# Side-chain swaps in a nanobody against a glutaredoxin family protein

The starting design is a 123-residue nanobody (VHH) modelled on a glutaredoxin family protein from an Actinomycetes bacterium. All structures and binding effects described here come from prediction, not from laboratory measurement.

Target sequence: MRVVSLYVGRDCHLCDIARSALGRLAEQERFVIDEIDITAVPALEAVYREWIPVVEVDRERISVYRVEEEPLLAHLRKAPLGDVTMSADPRSL

Starting design: QVQLQESGGGLVQPGGSLRLSCAASGDTFSRYIMGWYRQAPGHQRELVAVKPSGGPPYYTESVKGRFTISRDNARKMVYLQMNSLKPEDTAVYYCNALDTGRGGKVTEDNDYWGQGTQVTVSS

Predicted complex (target, then binder):
């Protein structure tokens, strides 16, 4: 199950809009939403405050200020960023 | 779960340079938001620089243009290049790793800290 991270703050109208839009997309596509309040720690506020709401997948920033459906879905259809195992190419065994 | 080890601190003259290193051990380094904090005696720990895995770095105002944070995900390293050092930069510098995006709320248990390395800027 893919995870989409939504970084939000307090008193953020654009965050409310993004939350609703992402919620509707999650009804159509297989992913879960991880909503992160940037006021929880100084590092999050420093990185995200001027850009919220921020949508990320696999630590890659997909969009700022709003949900952008095509970039998000295109990214979710790629292989997840993660473990690159030592590939066993059948021809190289 | 990550362990962090800083190095590269020392004594330097005003206007000098130092490069701090932080070696991480453990899984999933590329997921962390990496940062440097500093604490001078009698002061609260303050954020200096932050580098998320994707996206631009952040610097506190007093170090902009002088300090550069960088990271090497393959080697699990983060660096702080400190140029044009001033006596006000004297502090213990701490490496920090923050793990978000695992589907849980962010708390103090999501922060990992190194032991710190001393930087002293004095003539």
């Amino acid at each position: 199950m893919r995870v989409v991270s939504l970084y939000v703050g307090r008193d953020c109208h654009l965050c409310d809009i993004a939350r609703s839009a992402l919620g509707r997309l999650a009804e159509q596509e297989r992913f879960v939403i991880d909503e992160i309040d940037i006021t929880a720690v100084p590092a999050l506020e420093a990185v995200y405050r001027e850009w919220i709401p921020v949508v990320e997948v696999d630590r890659e920033r997909i969009s700022v200020y709003r949900v952008e459906e095509e970039p998000l879905l295109a990214h979710l259809r790629k292989a997840p960023l993660g473990d690159v195992t030592m590939s066993a190419d059948p021809r190289s065994l | 779960q990550v362990q962090l080890q800083e190095s590269g601190g020392g004594l330097v003259q005003p206007g000098g340079s130092l490069r701090l290193s932080c070696a991480a051990s453990g899984d999933t380094f590329s997921r962390y938001i990496m940062g440097w904090y500093r604490q001078a005696p009698g002061h609260q720990r303050e954020l200096v620089a932050v580098k998320p895995s994707g996206g631009p770095p952040y610097y506190t105002e007093s170090v902009k243009g002088r300090f550069t944070i960088s990271r090497d995900n393959a080697r699990k390293m983060v660096y702080l290049q400190m140029n044009s050092l001033k006596p006000e930069d004297t502090a213990v510098y701490y490496c920090n790793a923050l793990d978000t995006g695992r589907g849980g709320k962010v708390t103090e248990d999501n922060d990992y800290w190194g032991q710190g390395t001393q930087v002293t800027v004095s003539s």

Numbering is sequential along each chain, with no antibody scheme applied. The binder's V50, P52 and Y58 (CDR2) and L98, T100 and V106 (CDR3) lie against a nonpolar patch formed by target A40, A43, L44, A46 and V47. All three CDRs reach target R59, which hydrogen bonds with binder R31, G54 and T100. The binder's backbone from G101 to G103 bonds to target D34.

Each design applies its swaps to the working design, the best found up to that point.

## 1. L98K

If L98K is introduced, binding is predicted to weaken sharply. Binder L98 in CDR3 rests on target L44, whereas the lysine variant yields no reliable pose. A charge is probably hard to accommodate beside this nonpolar patch.

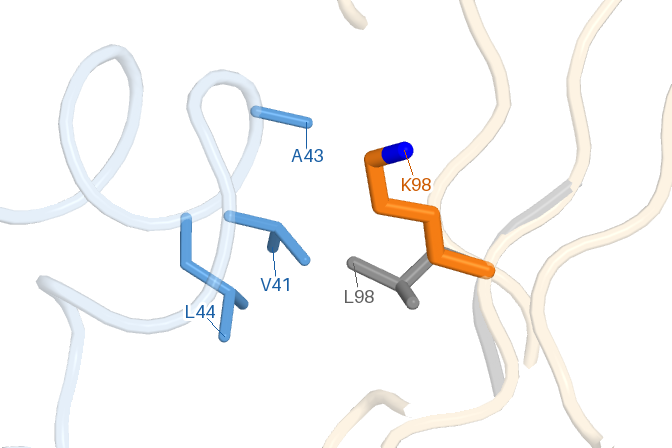
L98K laid onto the earlier pose, with the old side chain in gray, the new in orange and target V41, A43 and L44 in blue. In every panel, a dashed line is a polar contact in that particular model; the text goes by what most predictions agree on, which may be fewer bonds.

## 2. S30R/S53N

For predicted binding, S30R/S53N is beneficial. In CDR1, S30 only grazes target R59, while R30 forms salt bridges with target E60 and D83 and lies against L81 and V84. In CDR2, N53 keeps the serine's contact with target R59 and adds a hydrogen bond to its backbone. The pose shifts, bringing binder P56 onto target W51. Either swap may contribute, and both enter the working design.

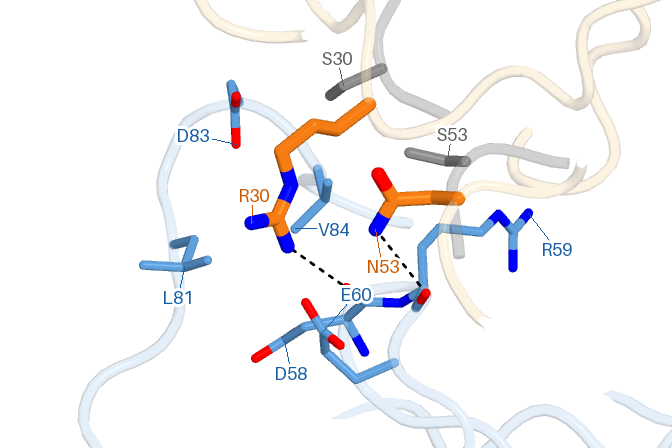
S30R/S53N with target D58, R59, E60, L81, D83 and V84.

## 3. G54I

G54I probably leaves the binder holding the target far less tightly, according to the prediction. G54 in CDR2 makes a backbone-to-backbone hydrogen bond with target R59, and with isoleucine no dependable pose emerges. The loop may need glycine's small size or backbone freedom.

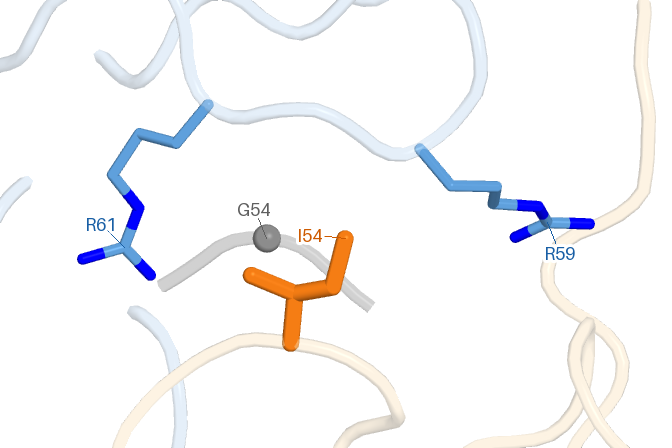
G54I with target R59 and R61.

## 4. R30Y

With R30Y, binding is expected to weaken greatly. Tyrosine leans on target R59 but gives up the salt bridges to target E60 and D83 and the packing on L81 and V84. The pose moves, and binder R31 loses target T85 and M86. A long, positive side chain appears to suit this acidic region better than an uncharged ring.

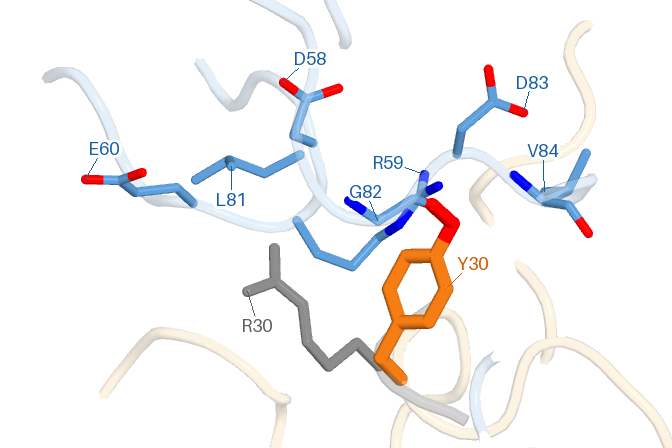
R30Y with target R59, E60, L81, D83 and V84.

## 5. T100V

T100V is favorable for computed binding. Valine replaces the threonine hydroxyl with a methyl group, giving up side-chain hydrogen bonds to target Y7 and R59 while still packing on target L44 and bonding to R59 through its backbone. The pose adjusts, so that binder D99 gains a salt bridge with target R59 and binder G54 loses its bond there. A nonpolar group plausibly fits better beside the leucine, and V100 joins the working design.

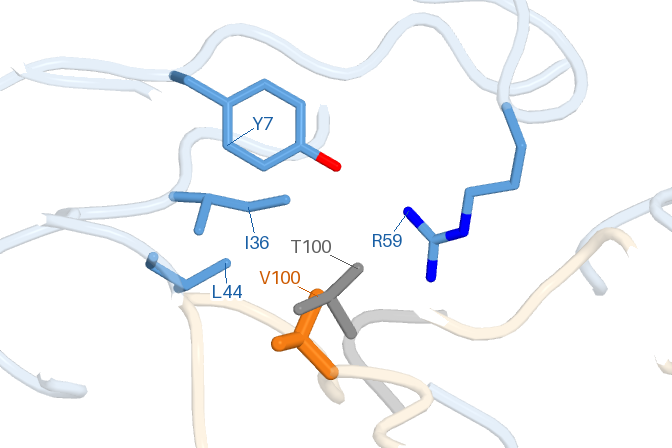
T100V with target Y7, I36, L44 and R59.

## 6. G54I/P56F

G54I/P56F is predicted to leave the binder much more loosely bound. Beforehand, G54 brushes target E56, R59 and R61, and P56 sits on target W51. Neither replacement keeps a stable contact. In the shifted pose, binder R30 loses target E60, V50 loses target V47 and N53 loses its hydrogen bond. This design alone cannot divide the cost between the swaps.

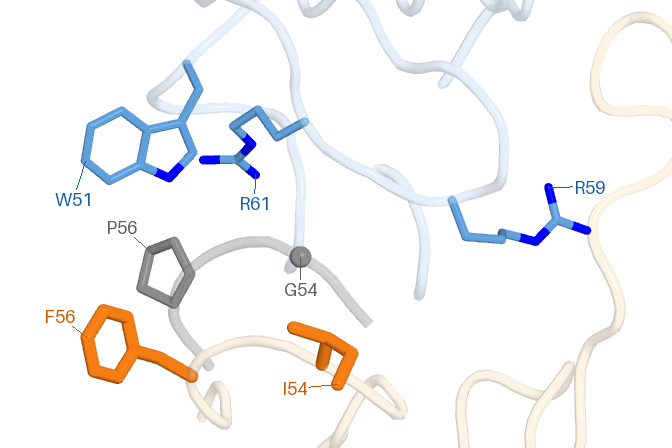
G54I/P56F with target W51, R59 and R61.

## 7. G54I

If G54I alone is introduced into the current working design, predicted binding falls steeply. Isoleucine only skims target R59 and E60, while binder R30 loses its salt bridge to target E60 and N53 its bond to target R59. Since G54 has already lost its own hydrogen bond, bulk or backbone restriction is the likelier problem.

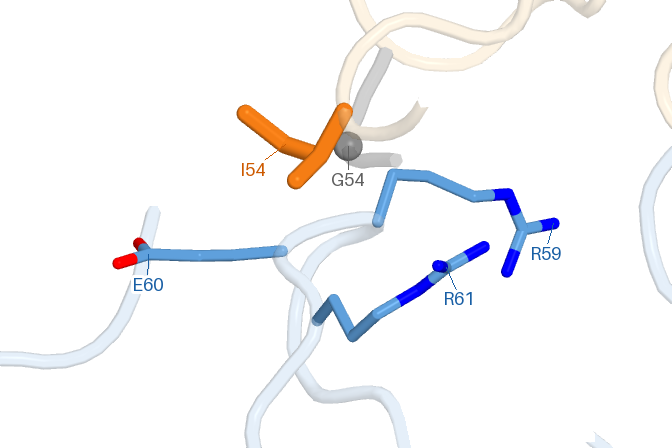
G54I with target R59, E60 and R61.

## 8. V100I/R102S

As far as modelled binding goes, V100I/R102S is about neutral. I100 retains the valine's contacts and extends to target I36. Nearby in CDR3, S102 hydrogen bonds to target D34, replacing the arginine's packing and backbone bond with target L93. The swaps may each matter little or may cancel, and neither is kept.

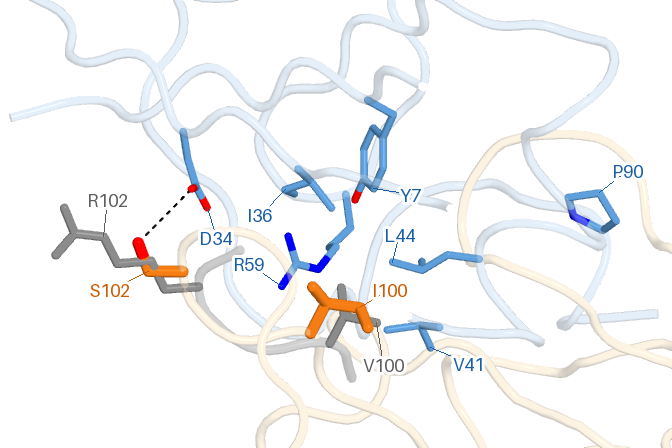
V100I/R102S with target D34, I36, L44 and R59.

## 9. P56F

P56F probably loosens binding, as modelled. Phenylalanine contacts target W51 just as proline does, but the pose shifts and binder N53 loses its bond to the backbone of target R59. Proline may help by holding CDR2 in shape, which an aromatic ring would not do.

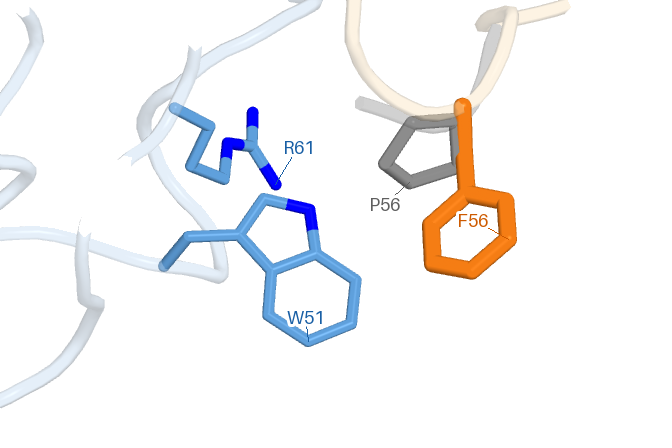
P56F with target W51 and R61.

## 10. N53E

With N53E, binding is predicted to become much weaker. Glutamate lies against target R59 but lacks the side-chain donor with which asparagine bonds to that residue's backbone. The pose shifts and the salt bridge from binder D99 to target R59 disappears. A negative charge may also be unwelcome near target E60.

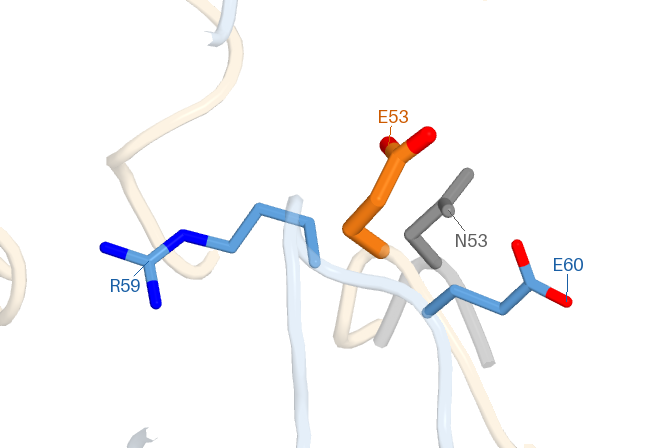
N53E with target R59 and E60.

## 11. Y58W

For computed binding, Y58W is essentially neutral. Tryptophan at this CDR2 position covers target A46 and V47, as tyrosine does. Either aromatic ring seems adequate for this helical surface, and the working design keeps Y58.

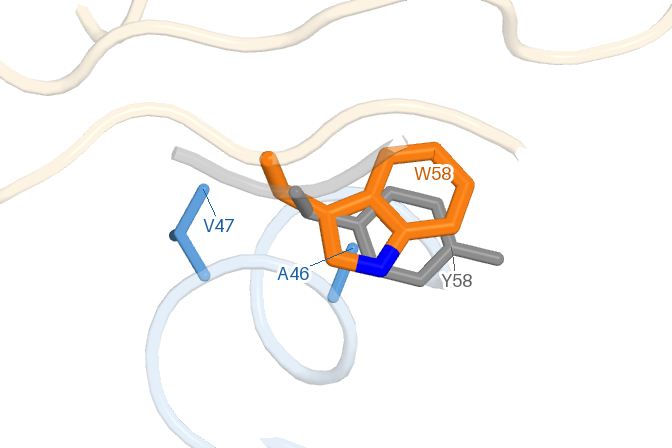
Y58W with target A46 and V47.

## 12. Y58K/G103L

Y58K/G103L is expected to leave the binder far less tightly attached. K58 keeps target A46 and gains a salt bridge with target E50, but loses V47. L103 has no lasting contact, whereas the glycine backbone bonds to target D34. Binder N53 loses its hydrogen bond and P56 leaves target W51. The new salt bridge apparently cannot compensate, although either swap could be responsible.

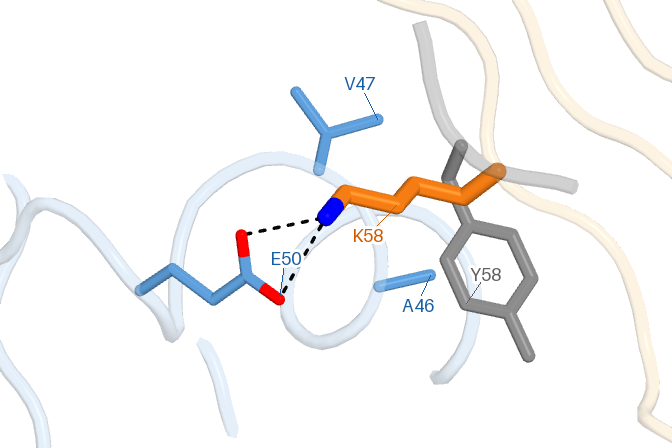
Y58K with target A46, V47 and E50.

## 13. P52L

If P52L is introduced, modelled binding weakens markedly. Leucine keeps the proline's contact with target V47 and adds Y48, but neighboring binder N53 no longer bonds to target R59. The extra packing may come at the expense of the CDR2 shape that proline supports.

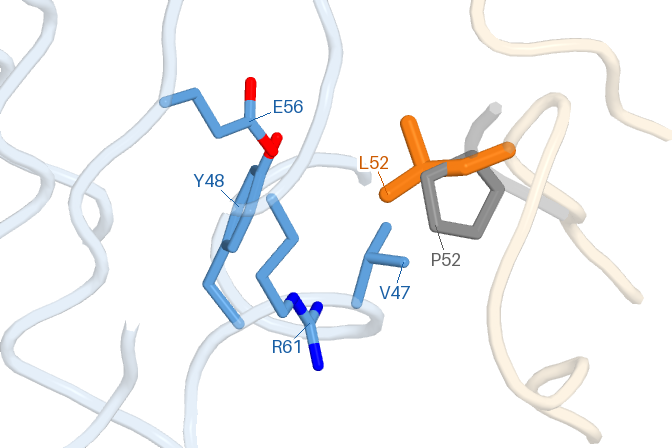
P52L with target V47, Y48, E56 and R61.

## 14. N53R/G54A

N53R/G54A is detrimental to predicted binding. R53 trades the bond to the backbone of target R59 for a hydrogen bond to target Y7 and a salt bridge with target E56. A54 packs against target E60 and R61. However, the pose shifts, and binder R30 loses target E60 while R31 loses its backbone bond to target R59. Gains in CDR2 may be outweighed by the displacement of CDR1.

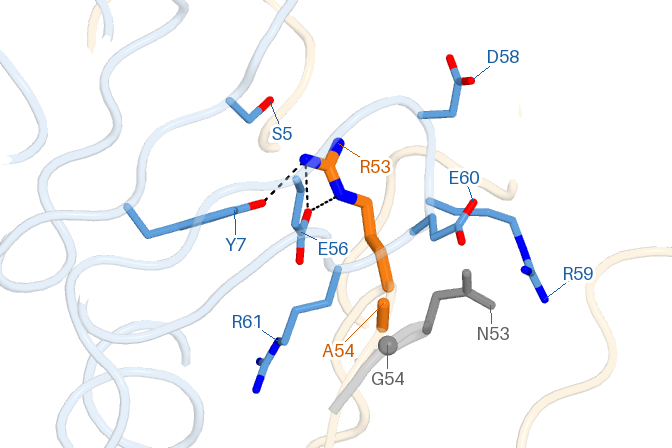
N53R/G54A with target Y7, E56, R59, E60 and R61.

## 15. D99R

D99R probably leaves predicted affinity about where it is. The CDR3 salt bridge to target R59 disappears, and arginine finds no regular partner. In the shifted pose, binder R30 loses target E60, while binder I33, L98 and V100 gain packing on target V47, L44 and I36, respectively. This packing may offset the losses, so neither salt bridge looks indispensable. D99 stays in the working design.

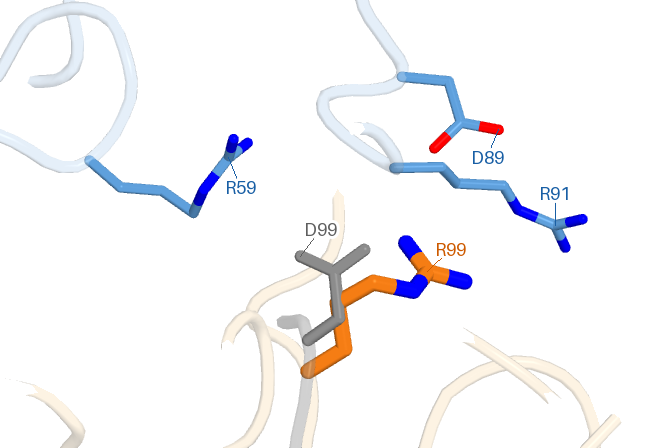
D99R with target R59, D89 and R91.

## 16. T28I/P56I

With T28I/P56I, binding is expected to deteriorate severely. T28 in CDR1 has only a glancing contact with target D83, and P56 rests on target W51. The variant has no trustworthy pose from which to read contacts. Design 9 makes loss of the proline a plausible cause, but T28I cannot be excluded.

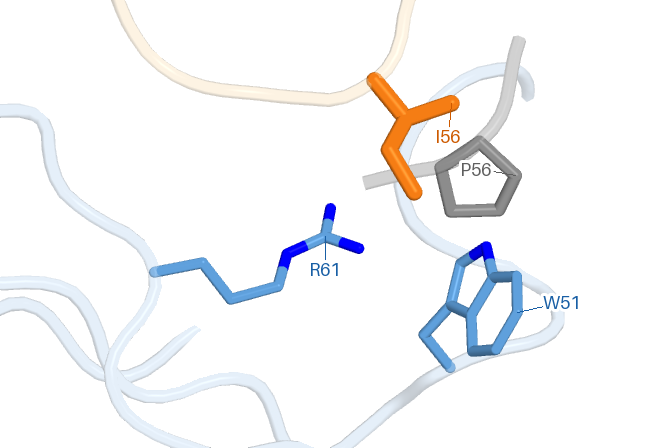
P56I with target W51 and R61.

## 17. D99S/V100I

For modelled binding, D99S/V100I is strongly detrimental. S99 reduces the salt bridge with target R59 to a hydrogen bond, and I100 again adds target I36. The pose moves, costing binder R30 its salt bridge to target E60 and R31 its backbone bond to target R59. Designs 8 and 15 include similar changes without a predicted penalty, so the contacts do not explain this drop.

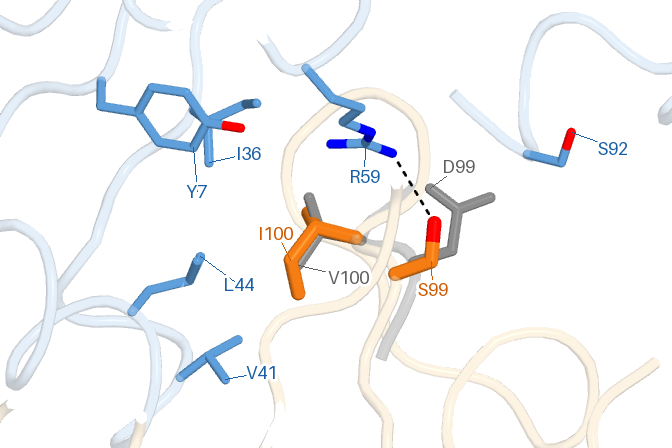
D99S/V100I with target Y7, I36, L44 and R59.

## 18. P52I/N53D

P52I/N53D is predicted to leave the binder with a far weaker hold. I52 still touches target V47, but D53 loses the asparagine's hydrogen bond and hardly reaches target R59. The shifted pose also separates binder R30 from target E60, P56 from target W51 and D99 from target R59. Both swaps resemble unfavorable single ones (designs 10 and 13), so both may contribute.

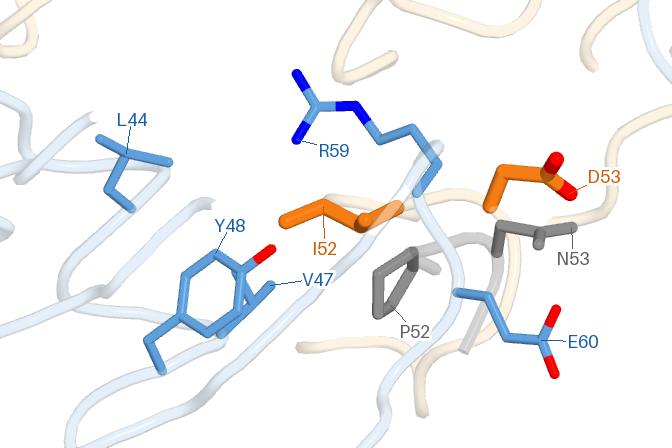
P52I/N53D with target V47, Y48, R59 and E60.

## 19. D27V

If D27V is introduced, predicted binding improves. Neither side chain at this CDR1 position touches the target consistently. Binder R30 gains a hydrogen bond to the backbone of target D58, R31 exchanges its backbone bond to target R59 for packing, and N53 loses its bond to R59. The effect appears indirect, perhaps through loop shape or removal of a negative charge facing an acidic region. V27 is carried forward.

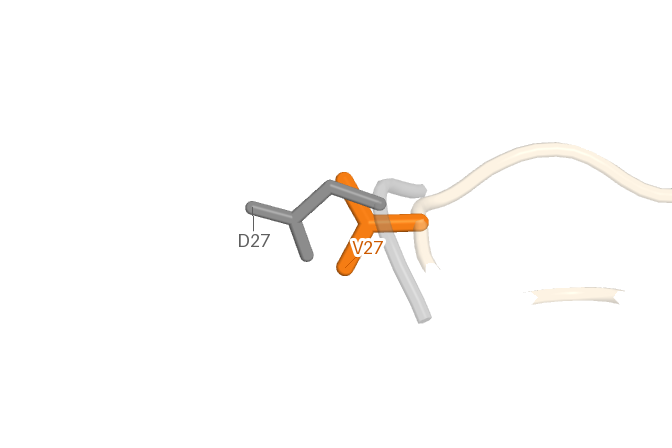
D27V, with no target residue close enough to be drawn.

## Final design and target preferences

The best design overall is design 19, which carries D27V/S30R/S53N/T100V. Its interface is modelled with confidence, and it is predicted to bind far better than the starting design.

Final design: QVQLQESGGGLVQPGGSLRLSCAASGVTFRRYIMGWYRQAPGHQRELVAVKPNGGPPYYTESVKGRFTISRDNARKMVYLQMNSLKPEDTAVYYCNALDVGRGGKVTEDNDYWGQGTQVTVSS

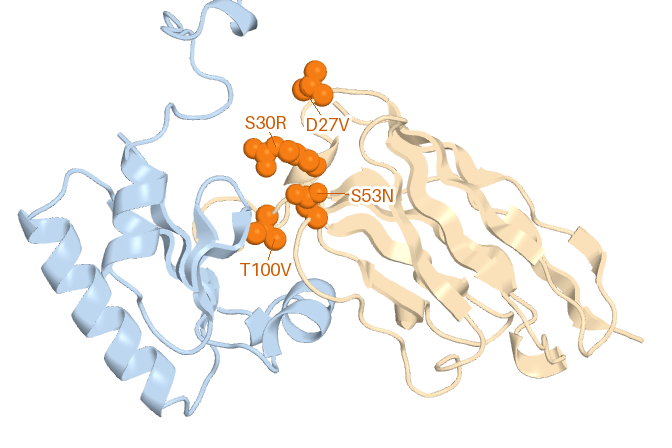
The final complex, with the target in pale blue, the binder in pale orange and side chains that differ from the start as orange spheres.

The predictions favor nonpolar cover over target V41, L44, A46, V47 and W51. The binder supplies this through V50, P52, P56, V106, an aromatic residue at 58 and valine rather than threonine at 100. Leucine is preferred to lysine at 98, even though L98 is not among the final contacts.

On the polar side, the predictions favor arginine at binder position 30, which finally bonds to the backbone of target D58 and packs on target L81, and valine rather than aspartate at 27. Target R59 is met by binder R31, the V100 backbone and a replaceable salt bridge from D99. Target D34 pairs with binder R102 and the G103 backbone. Asparagine is favored over the charged residues tried at 53, although its hydrogen bond is absent from the final model.

The changes to avoid are chiefly those likely to disturb CDR2: replacing P52 or P56, enlarging G54 or placing an acid at 53. Against this target, an added contact often fails to improve predicted binding when neighboring contacts are lost in exchange.